The starting design is a 121-residue nanobody modelled against Superoxide dismutase [Cu-Zn] 1 from Salmonella typhimurium, where it sits on a patch made mostly of loops.

Starting design: EVQLVESGGGLVQAGGSLRLSCAASGFTSSNYEMDWYRQAPGKQRVVVASIRIFDTTYYSNSVKGRFTISRDNAKNTVYLQMNSLKPEDTAVYYCAASEYDYYRDTYKDYWGQGTQVTVSS

Target: ENTLTVKMNDALSSGTGENIGEITVSETPYGLLFTPHLNGLTPGIHGFHVHTNPSCMPGMKDGKEVPALMAGGHLDPEKTGKHLGPYNDKGHLGDLPGLVVNADGTATYPLLAPRLKSLSELKGHSLMIHKGGDNYSDKPAPLGGGGARFACGVIEK

In silico complex, binder last:
Amino acid sequence: ENTLTVKMNDALSSGTGENIGEITVSETPYGLLFTPHLNGLTPGIHGFHVHTNPSCMPGMKDGKEVPALMAGGHLDPEKTGKHLGPYNDKGHLGDLPGLVVNADGTATYPLLAPRLKSLSELKGHSLMIHKGGDNYSDKPAPLGGGGARFACGVIEK
Amino acid sequence: EVQLVESGGGLVQAGGSLRLSCAASGFTSSNYEMDWYRQAPGKQRVVVASIRIFDTTYYSNSVKGRFTISRDNAKNTVYLQMNSLKPEDTAVYYCAASEYDYYRDTYKDYWGQGTQVTVSS
Repeated sequence: ENTLTVKMNDALSSGTGENIGEITVSETPYGLLFTPHLNGLTPGIHGFHVHTNPSCMPGMKDGKEVPALMAGGHLDPEKTGKHLGPYNDKGHLGDLPGLVVNADGTATYPLLAPRLKSLSELKGHSLMIHKGGDNYSDKPAPLGGGGARFACGVIEK
Repeated sequence: EVQLVESGGGLVQAGGSLRLSCAASGFTSSNYEMDWYRQAPGKQRVVVASIRIFDTTYYSNSVKGRFTISRDNAKNTVYLQMNSLKPEDTAVYYCAASEYDYYRDTYKDYWGQGTQVTVSS
């Protein structure tokens, strides 16, 4: 079976926090299927994206330690510069369907990302779960309104 | 002051090779994503190759297998080795450096002036 498993950990200003589970990714004829097995999340929909760099380490910005800053921005190899959600080829390639978190704080519902076809497209990047949601737009808030980085996992090369 | 200076462009026959250089000053280029873009006459400027801060690379489909991006940290210089050149590779080639803007979750780009590459048939 051709699959890839990404360990997900809390993203803290001090570094990598506790493990919250993992996300398994598999190839399908319709795109990459992300199957989460996570806990410790707030219920609802969270912004969920592939980030450019294979690092979840914090960094400094304006005198503050920022969680997972070294991951960089949403994967955007074609330099579109736009947050348009997972079904629009004019925006970030790394923009995925929102992560669904159950009332008990677990995430178990699979997500299909139709613009990503091969596991090799994920290697050397990172997965990021944001505290807020994702309306697949840069309005009213940039990057779908996801805000702060809650959890992160490095996708091994 | 951040500066990027491209060199190495010129006229070359189809099938030939060129190596472009991008000399960086005012910053340490290994701390930045460094990109090569090109702009053909009448076309939009598009990215053709990138080298990121952890040395992962990206190539557009039009150049994959023919172009290689690299950097020499001792010289603070980024290169684009262009092999098997075709007339459609004719363009002004630009070097760019990207600085991450956390608040917008985007990159701020710095640009060189460009260097002309002309591939004759």

Residues are numbered sequentially along each chain, not by an antibody scheme. In CDR1, binder Glu33 and Asp35 form salt bridges with target Lys79. In CDR2, Phe54 lies across target Asn53, Pro54, Ser55 and Met70, while Tyr58 meets target Pro77 and Glu78. The tyrosine-rich CDR3 reaches target residues including Lys61, Leu69, Gly73 and Arg149.

Every structure and binding verdict here is a prediction from a computed interface, not a measurement. Each step mutates the baseline, the best design so far.

## Step 1: Positions 29, 52 and 55

Would valine in place of Ser29, tyrosine in place of Arg52 and glycine in place of Asp55 give a better binder?

Result: Yes, a far better one is predicted, and it becomes the baseline. Tyr52 keeps arginine's contact with target Thr52 and adds target His125, plausibly a good partner for an aromatic ring. Binder Thr56 gains a hydrogen bond to the backbone of target Gly124. Gly55 only grazes target Lys157 and Val29 makes no lasting contact, so CDR2 probably supplies the gain, though no mutation is isolated.

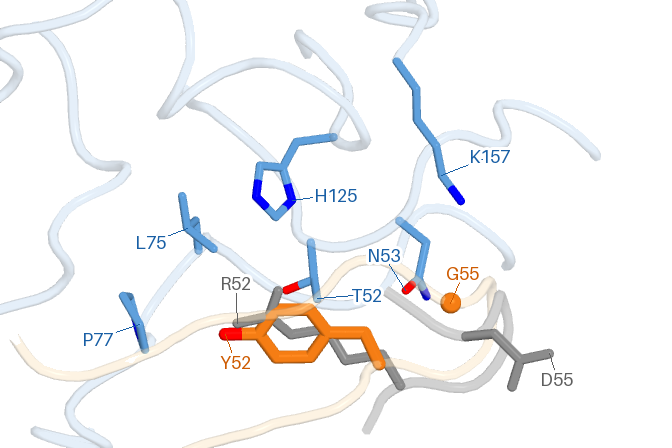
Tyrosine in place of Arg52 and glycine in place of Asp55 (old side chains gray, new orange), with target Thr52, His125 and Lys157 in blue. These views use one predicted model apiece and draw its polar contacts as dashes; only those that persist from model to model count as bonds in the text.

## Step 2: Positions 31, 99 and 108

Would aspartate in place of Asn31, phenylalanine in place of Glu99 and tyrosine in place of Lys108 hurt binding?

Result: Yes, they are predicted to hurt badly, so the baseline stays. None of these positions holds onto the target before or after, and the contacts don't explain the drop.

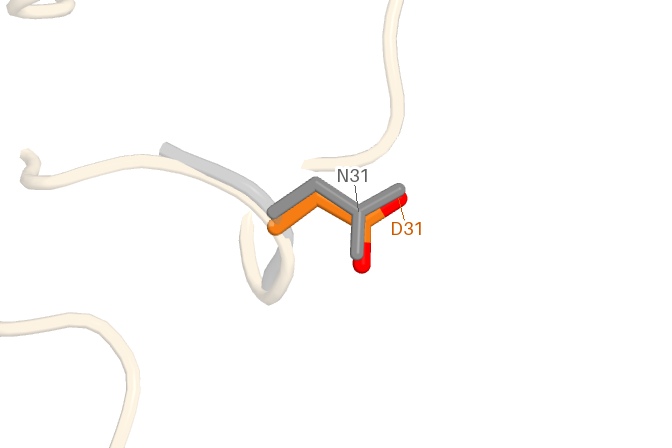
Aspartate in place of Asn31, with no target residue near enough to draw.

## Step 3: Position 31

Any binding penalty from aspartate in place of Asn31 alone?

Result: None is predicted, and no bonus either, so Asn31 stays. Neither side chain engages the target. The previous loss therefore probably involves the mutations at 99 or 108.

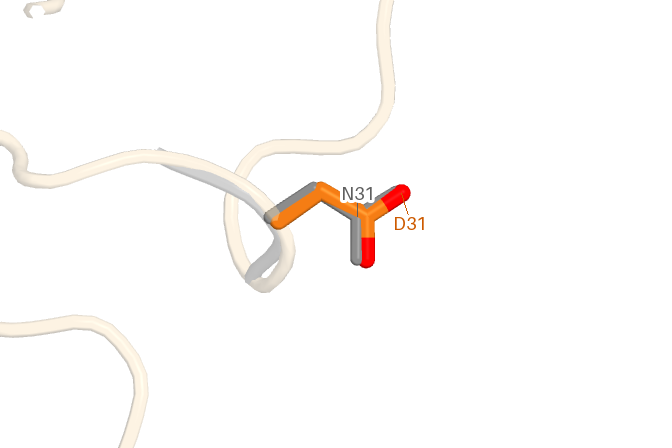
Aspartate in place of Asn31, with no target residue in drawing range.

## Step 4: Positions 100, 104 and 107

Would glutamate in place of Tyr100, aspartate in place of Arg104 and alanine in place of Tyr107 improve the binder?

Result: No, the prediction is far worse, and the baseline holds. Position 100 trades packing against target Gly73 for a hydrogen bond to target Asn53. Asp104 reaches target Leu143, while Ala107 loses a faint touch on target Asp76. The pose shifts, perhaps because removing two rings and adding negative charge reshapes CDR3.

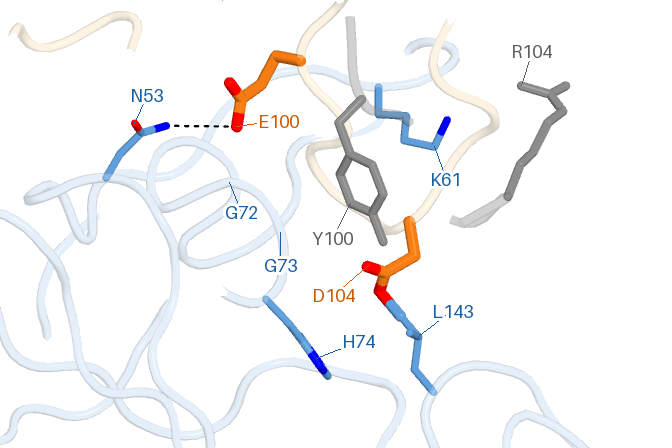
Glutamate in place of Tyr100 and aspartate in place of Arg104, with target Asn53, Gly73 and Leu143.

## Step 5: Positions 56, 58 and 98

Would glutamine in place of Thr56, isoleucine in place of Tyr58 and glutamine in place of Ser98 weaken the hold?

Result: Yes, a large loss is predicted, and none is kept. The new residues still reach target Gly124, Pro77 and Lys79, respectively. However, threonine's packing against target Gly124 and His125 disappears, and binder Tyr52 also leaves that histidine. Hydrogen bonds may be a poor substitute for this close fit.

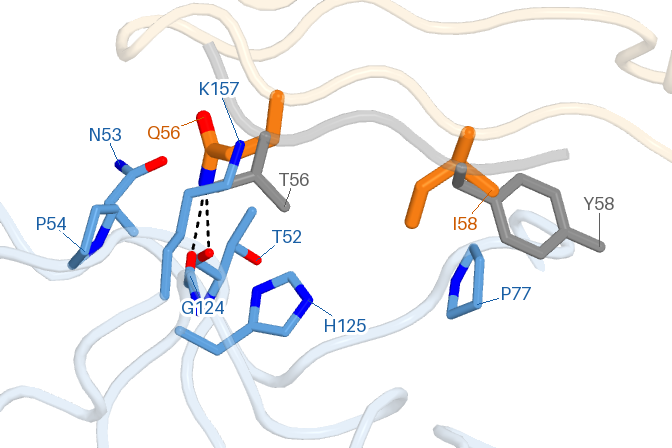
Glutamine in place of Thr56 and isoleucine in place of Tyr58, with target Pro77, Gly124 and His125.

## Step 6: Position 104

Any penalty from serine in place of Arg104?

Result: None is expected, nor any bonus, so the baseline is unchanged. Neither residue makes a stable target contact, and new hydrogen bonds elsewhere, such as binder Tyr107 to target Asp76, bring no net gain.

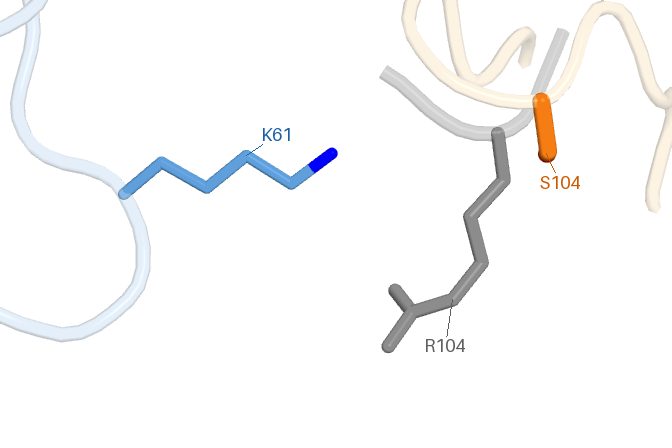
Serine in place of Arg104, with target Lys61.

## Step 7: Positions 33, 52 and 58

Would ordering glycine in place of Glu33, glutamine in place of Tyr52 and valine in place of Tyr58 get us a better binder?

Result: No, it is predicted to be far worse and is dropped. The nanobody cannot be placed reliably, so its new contacts are unknown. Removing a salt bridge to target Lys79 along with two interface rings is a likely cause.

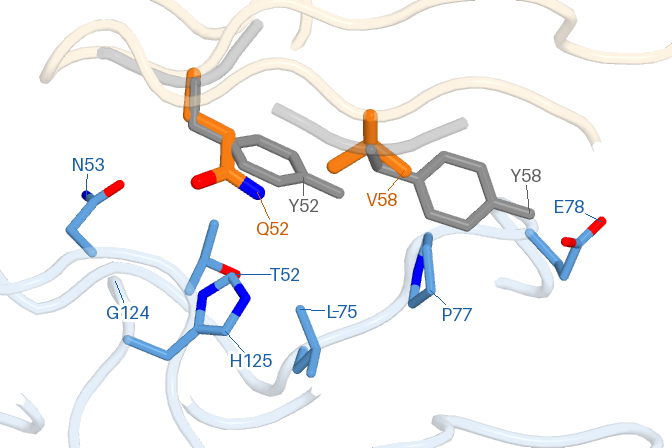
Glutamine in place of Tyr52 and valine in place of Tyr58, with target Thr52, Pro77 and His125.

## Step 8: Positions 54, 55 and 56

Would valine in place of Phe54, asparagine in place of Gly55 and serine in place of Thr56 hurt how the binder sticks?

Result: Yes, modelled binding suffers greatly, and the baseline stays. Of the broad patch phenylalanine covers, valine reaches only target Pro54. Ser56 merely brushes target Gly124, without threonine's hydrogen bond, and Asn55 finds no steady partner. The smaller side chains at 54 and 56 seem unable to cover this surface.

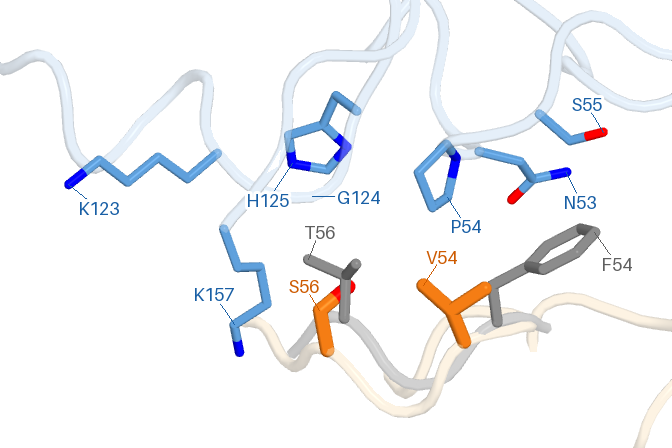
Valine in place of Phe54 and serine in place of Thr56, with target Asn53, Pro54 and Gly124.

## Step 9: Positions 98, 100 and 104

Any binding penalty from arginine in place of Ser98, glutamate in place of Tyr100 and serine in place of Arg104?

Result: None; they bring a predicted bonus and form the new baseline. Their own contacts don't explain it: Arg98 replaces a hydrogen bond to target Lys79 with a nearby like charge, while Glu100 and Ser104 only skim the target. The benefit may be indirect, since binder Tyr102 gains a hydrogen bond to target Asn53 and packing against target Met70 and Gly72.

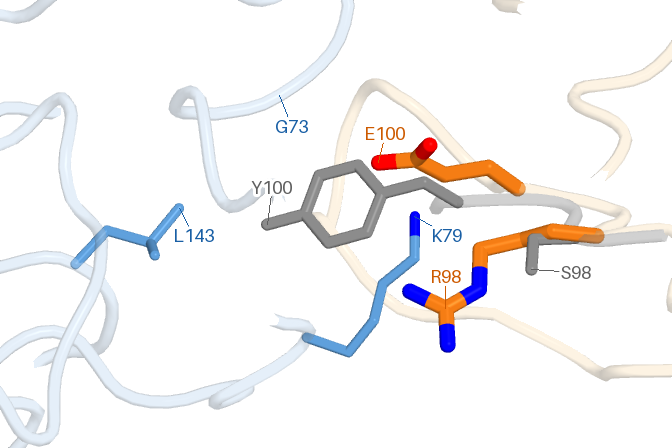
Glutamate in place of Tyr100 and arginine in place of Ser98, with target Gly73, Lys79 and Leu143.

## Step 10: Position 105

Would glycine in place of Asp105 make a better binder?

Result: Yes, a slightly better one by prediction, and Gly105 is carried forward. Aspartate rests against target Leu143, which glycine hardly reaches, so the contacts offer no clear reason for the small gain.

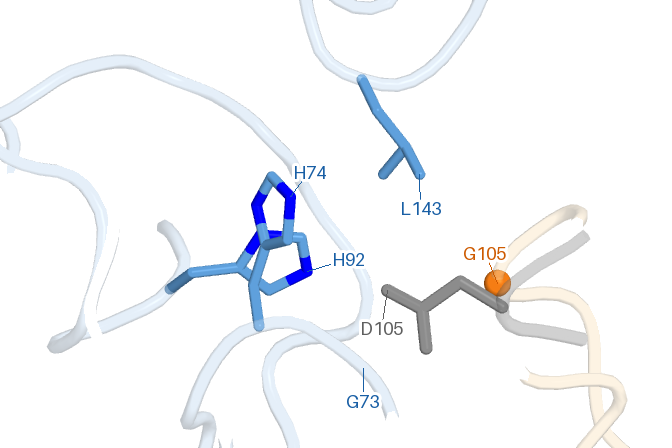
Glycine in place of Asp105, with target His74, His92 and Leu143.

## Step 11: Positions 101, 104 and 105

Would tyrosine in place of Asp101, valine in place of Ser104 and leucine in place of Gly105 hurt binding?

Result: Yes, they are predicted to hurt and are set aside. Leu105 settles against target His92 and Leu143, but Tyr101 and Val104 have no steady partners. The salt bridge from Asp101 to target Lys61 goes, as does binder Tyr102's hydrogen bond to target Asn53. These losses may outweigh the added packing.

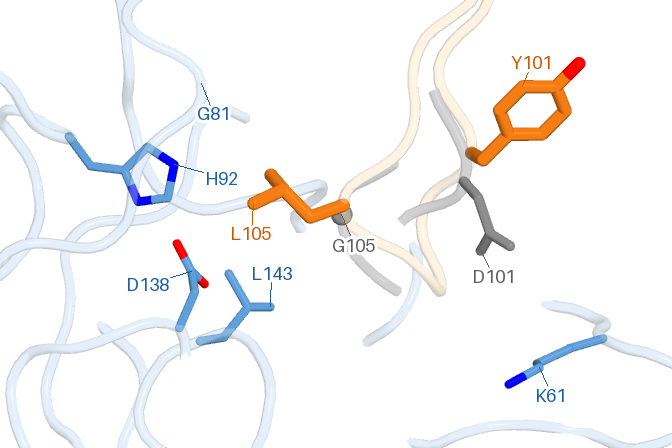
Leucine in place of Gly105 and tyrosine in place of Asp101, with target Lys61, His92 and Leu143.

## Step 12: Positions 98, 104 and 105

Any penalty from serine in place of Arg98, arginine in place of Ser104 and aspartate in place of Gly105?

Result: Yes, a large predicted penalty, so the baseline stands. The pose shifts, bringing binder Arg104 and Lys108 near the positive charge of target Lys79 and breaking the same bonds to target Lys61 and Asn53. All three mutations restore starting residues while Glu100 remains, hinting that this glutamate depends on its neighbours, perhaps Arg98.

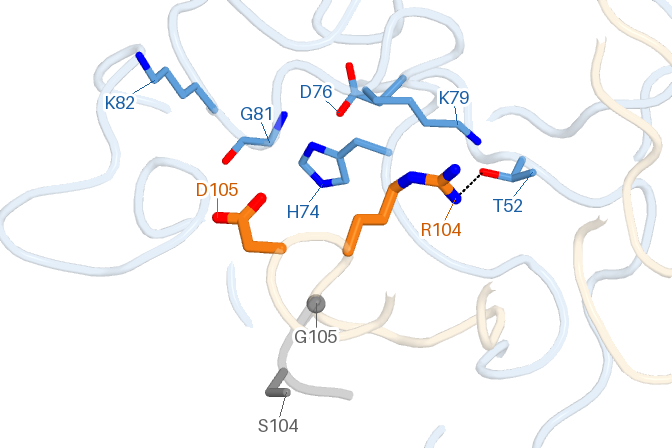
Arginine in place of Ser104 and aspartate in place of Gly105, with the old binder laid onto the new pose beside target Thr52, Lys79 and Gly81.

## Step 13: Positions 33, 52 and 104

Would glutamine in place of Glu33, serine in place of Tyr52 and phenylalanine in place of Ser104 improve on the baseline?

Result: No, the computed outcome is far worse, and none is adopted. No trustworthy pose emerges. As in step 7, the charge facing target Lys79 and the ring against target His125 vanish together, suggesting that at least one matters greatly.

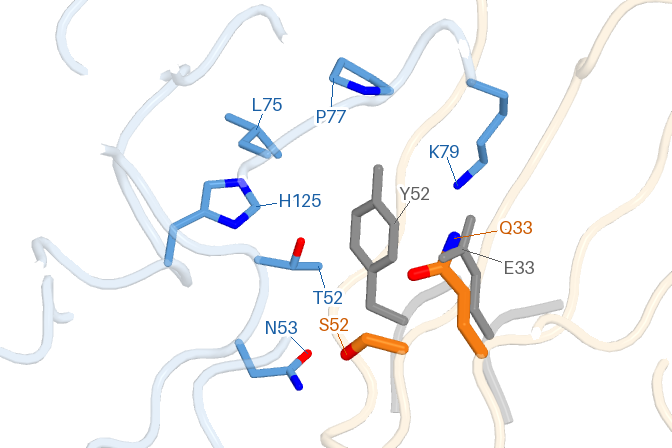
Serine in place of Tyr52 and glutamine in place of Glu33, with target Thr52, Lys79 and His125.

## Step 14: Positions 56, 100 and 107

Would glycine in place of Thr56, valine in place of Glu100 and arginine in place of Tyr107 loosen the binder's grip?

Result: Yes, a steep loss is predicted, and the baseline remains. Arg107 gains a salt bridge to target Asp76, but Val100 has no lasting contact and Gly56 gives up target Gly124 and His125. Binder Tyr52 also loses that histidine, echoing step 5 and suggesting that Thr56 supports this corner.

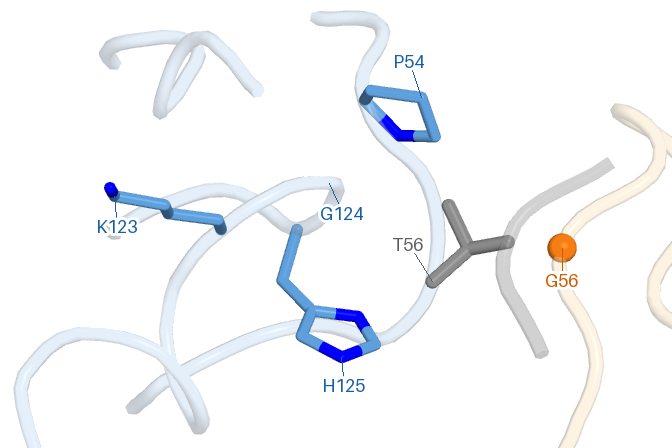
Glycine in place of Thr56, with target Gly124 and His125.

## Step 15: Positions 31, 104 and 105

Any binding cost from aspartate in place of Asn31, tyrosine in place of Ser104 and aspartate in place of Gly105?

Result: None is predicted, and no benefit either, so nothing is carried forward. Tyr104 leans on target Lys61 and Asp105 on target Leu143, while Asp31 remains unengaged. Losses elsewhere, including binder Tyr37's contact with target Lys79, may offset the additions.

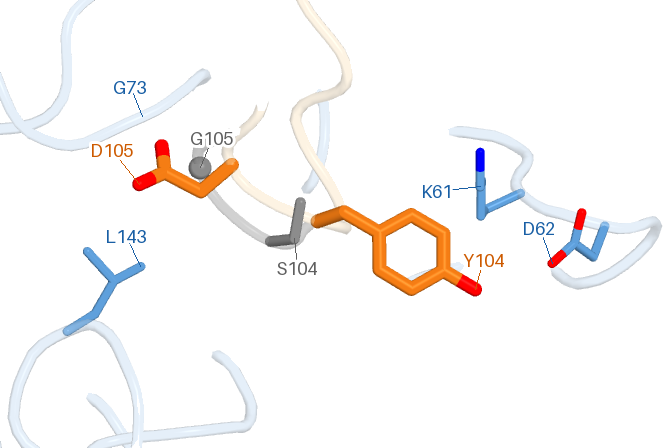
Tyrosine in place of Ser104 and aspartate in place of Gly105, with target Lys61 and Leu143.

## Step 16: Position 104

Would tyrosine in place of Ser104 alone give a better binder?

Result: No, an equivalent one is predicted, and Ser104 stays. The ring lies against target Lys61, whereas serine just brushes target Leu143. Extra contact here apparently adds little.

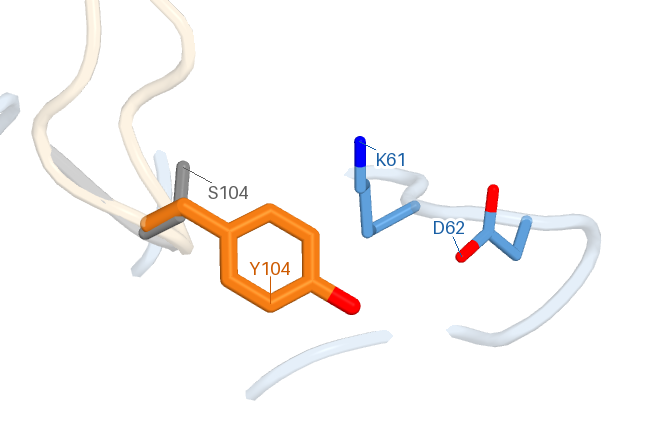
Tyrosine in place of Ser104, with target Lys61 and Asp62.

## What this target wants

The best design comes from step 10 and is predicted to bind far better than the start, with a confidently modelled interface. It carries Val29, Tyr52, Gly55, Arg98, Glu100, Ser104 and Gly105.

Final design: EVQLVESGGGLVQAGGSLRLSCAASGFTVSNYEMDWYRQAPGKQRVVVASIYIFGTTYYSNSVKGRFTISRDNAKNTVYLQMNSLKPEDTAVYYCAAREEDYYSGTYKDYWGQGTQVTVSS

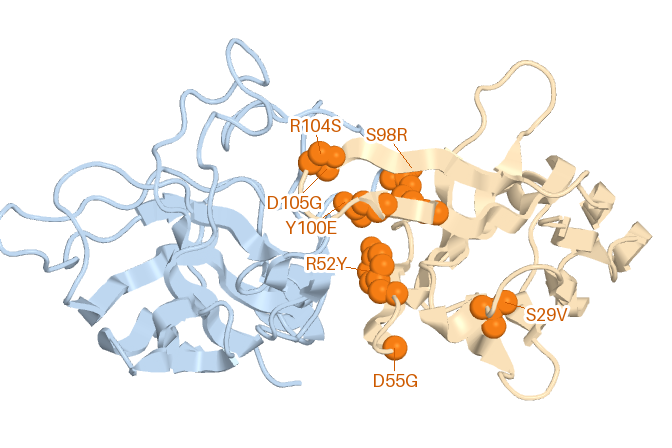
The final complex, with the target pale blue, the binder pale orange and side chains that differ from the start as orange spheres.

The predictions favor acidic side chains at binder positions 33 and 35, paired with target Lys79. In CDR2, they favor aromatic rings: Tyr52 against target Thr52 and His125, Phe54 across the patch around target Pro54, and Tyr58 on target Pro77. Binder Thr56 offers both a hydrogen bond and packing at target Gly124, and every variant replacing it fares far worse. These preferences are inferred from contacts and grouped mutations, so individual shares remain uncertain.

In CDR3, the models favor Asp101 paired with target Lys61, Tyr102 bonded to target Asn53, and Tyr103 against target Lys61 and Val66. Binder Arg98 and Glu100 are best kept together, and glycine has a slight edge at 105. Position 104 looks permissive, with serine matching both arginine and tyrosine in single swaps.

The predictions argue against stripping the CDR2 rings, neutralizing binder Glu33, or giving up established interactions for new contacts elsewhere.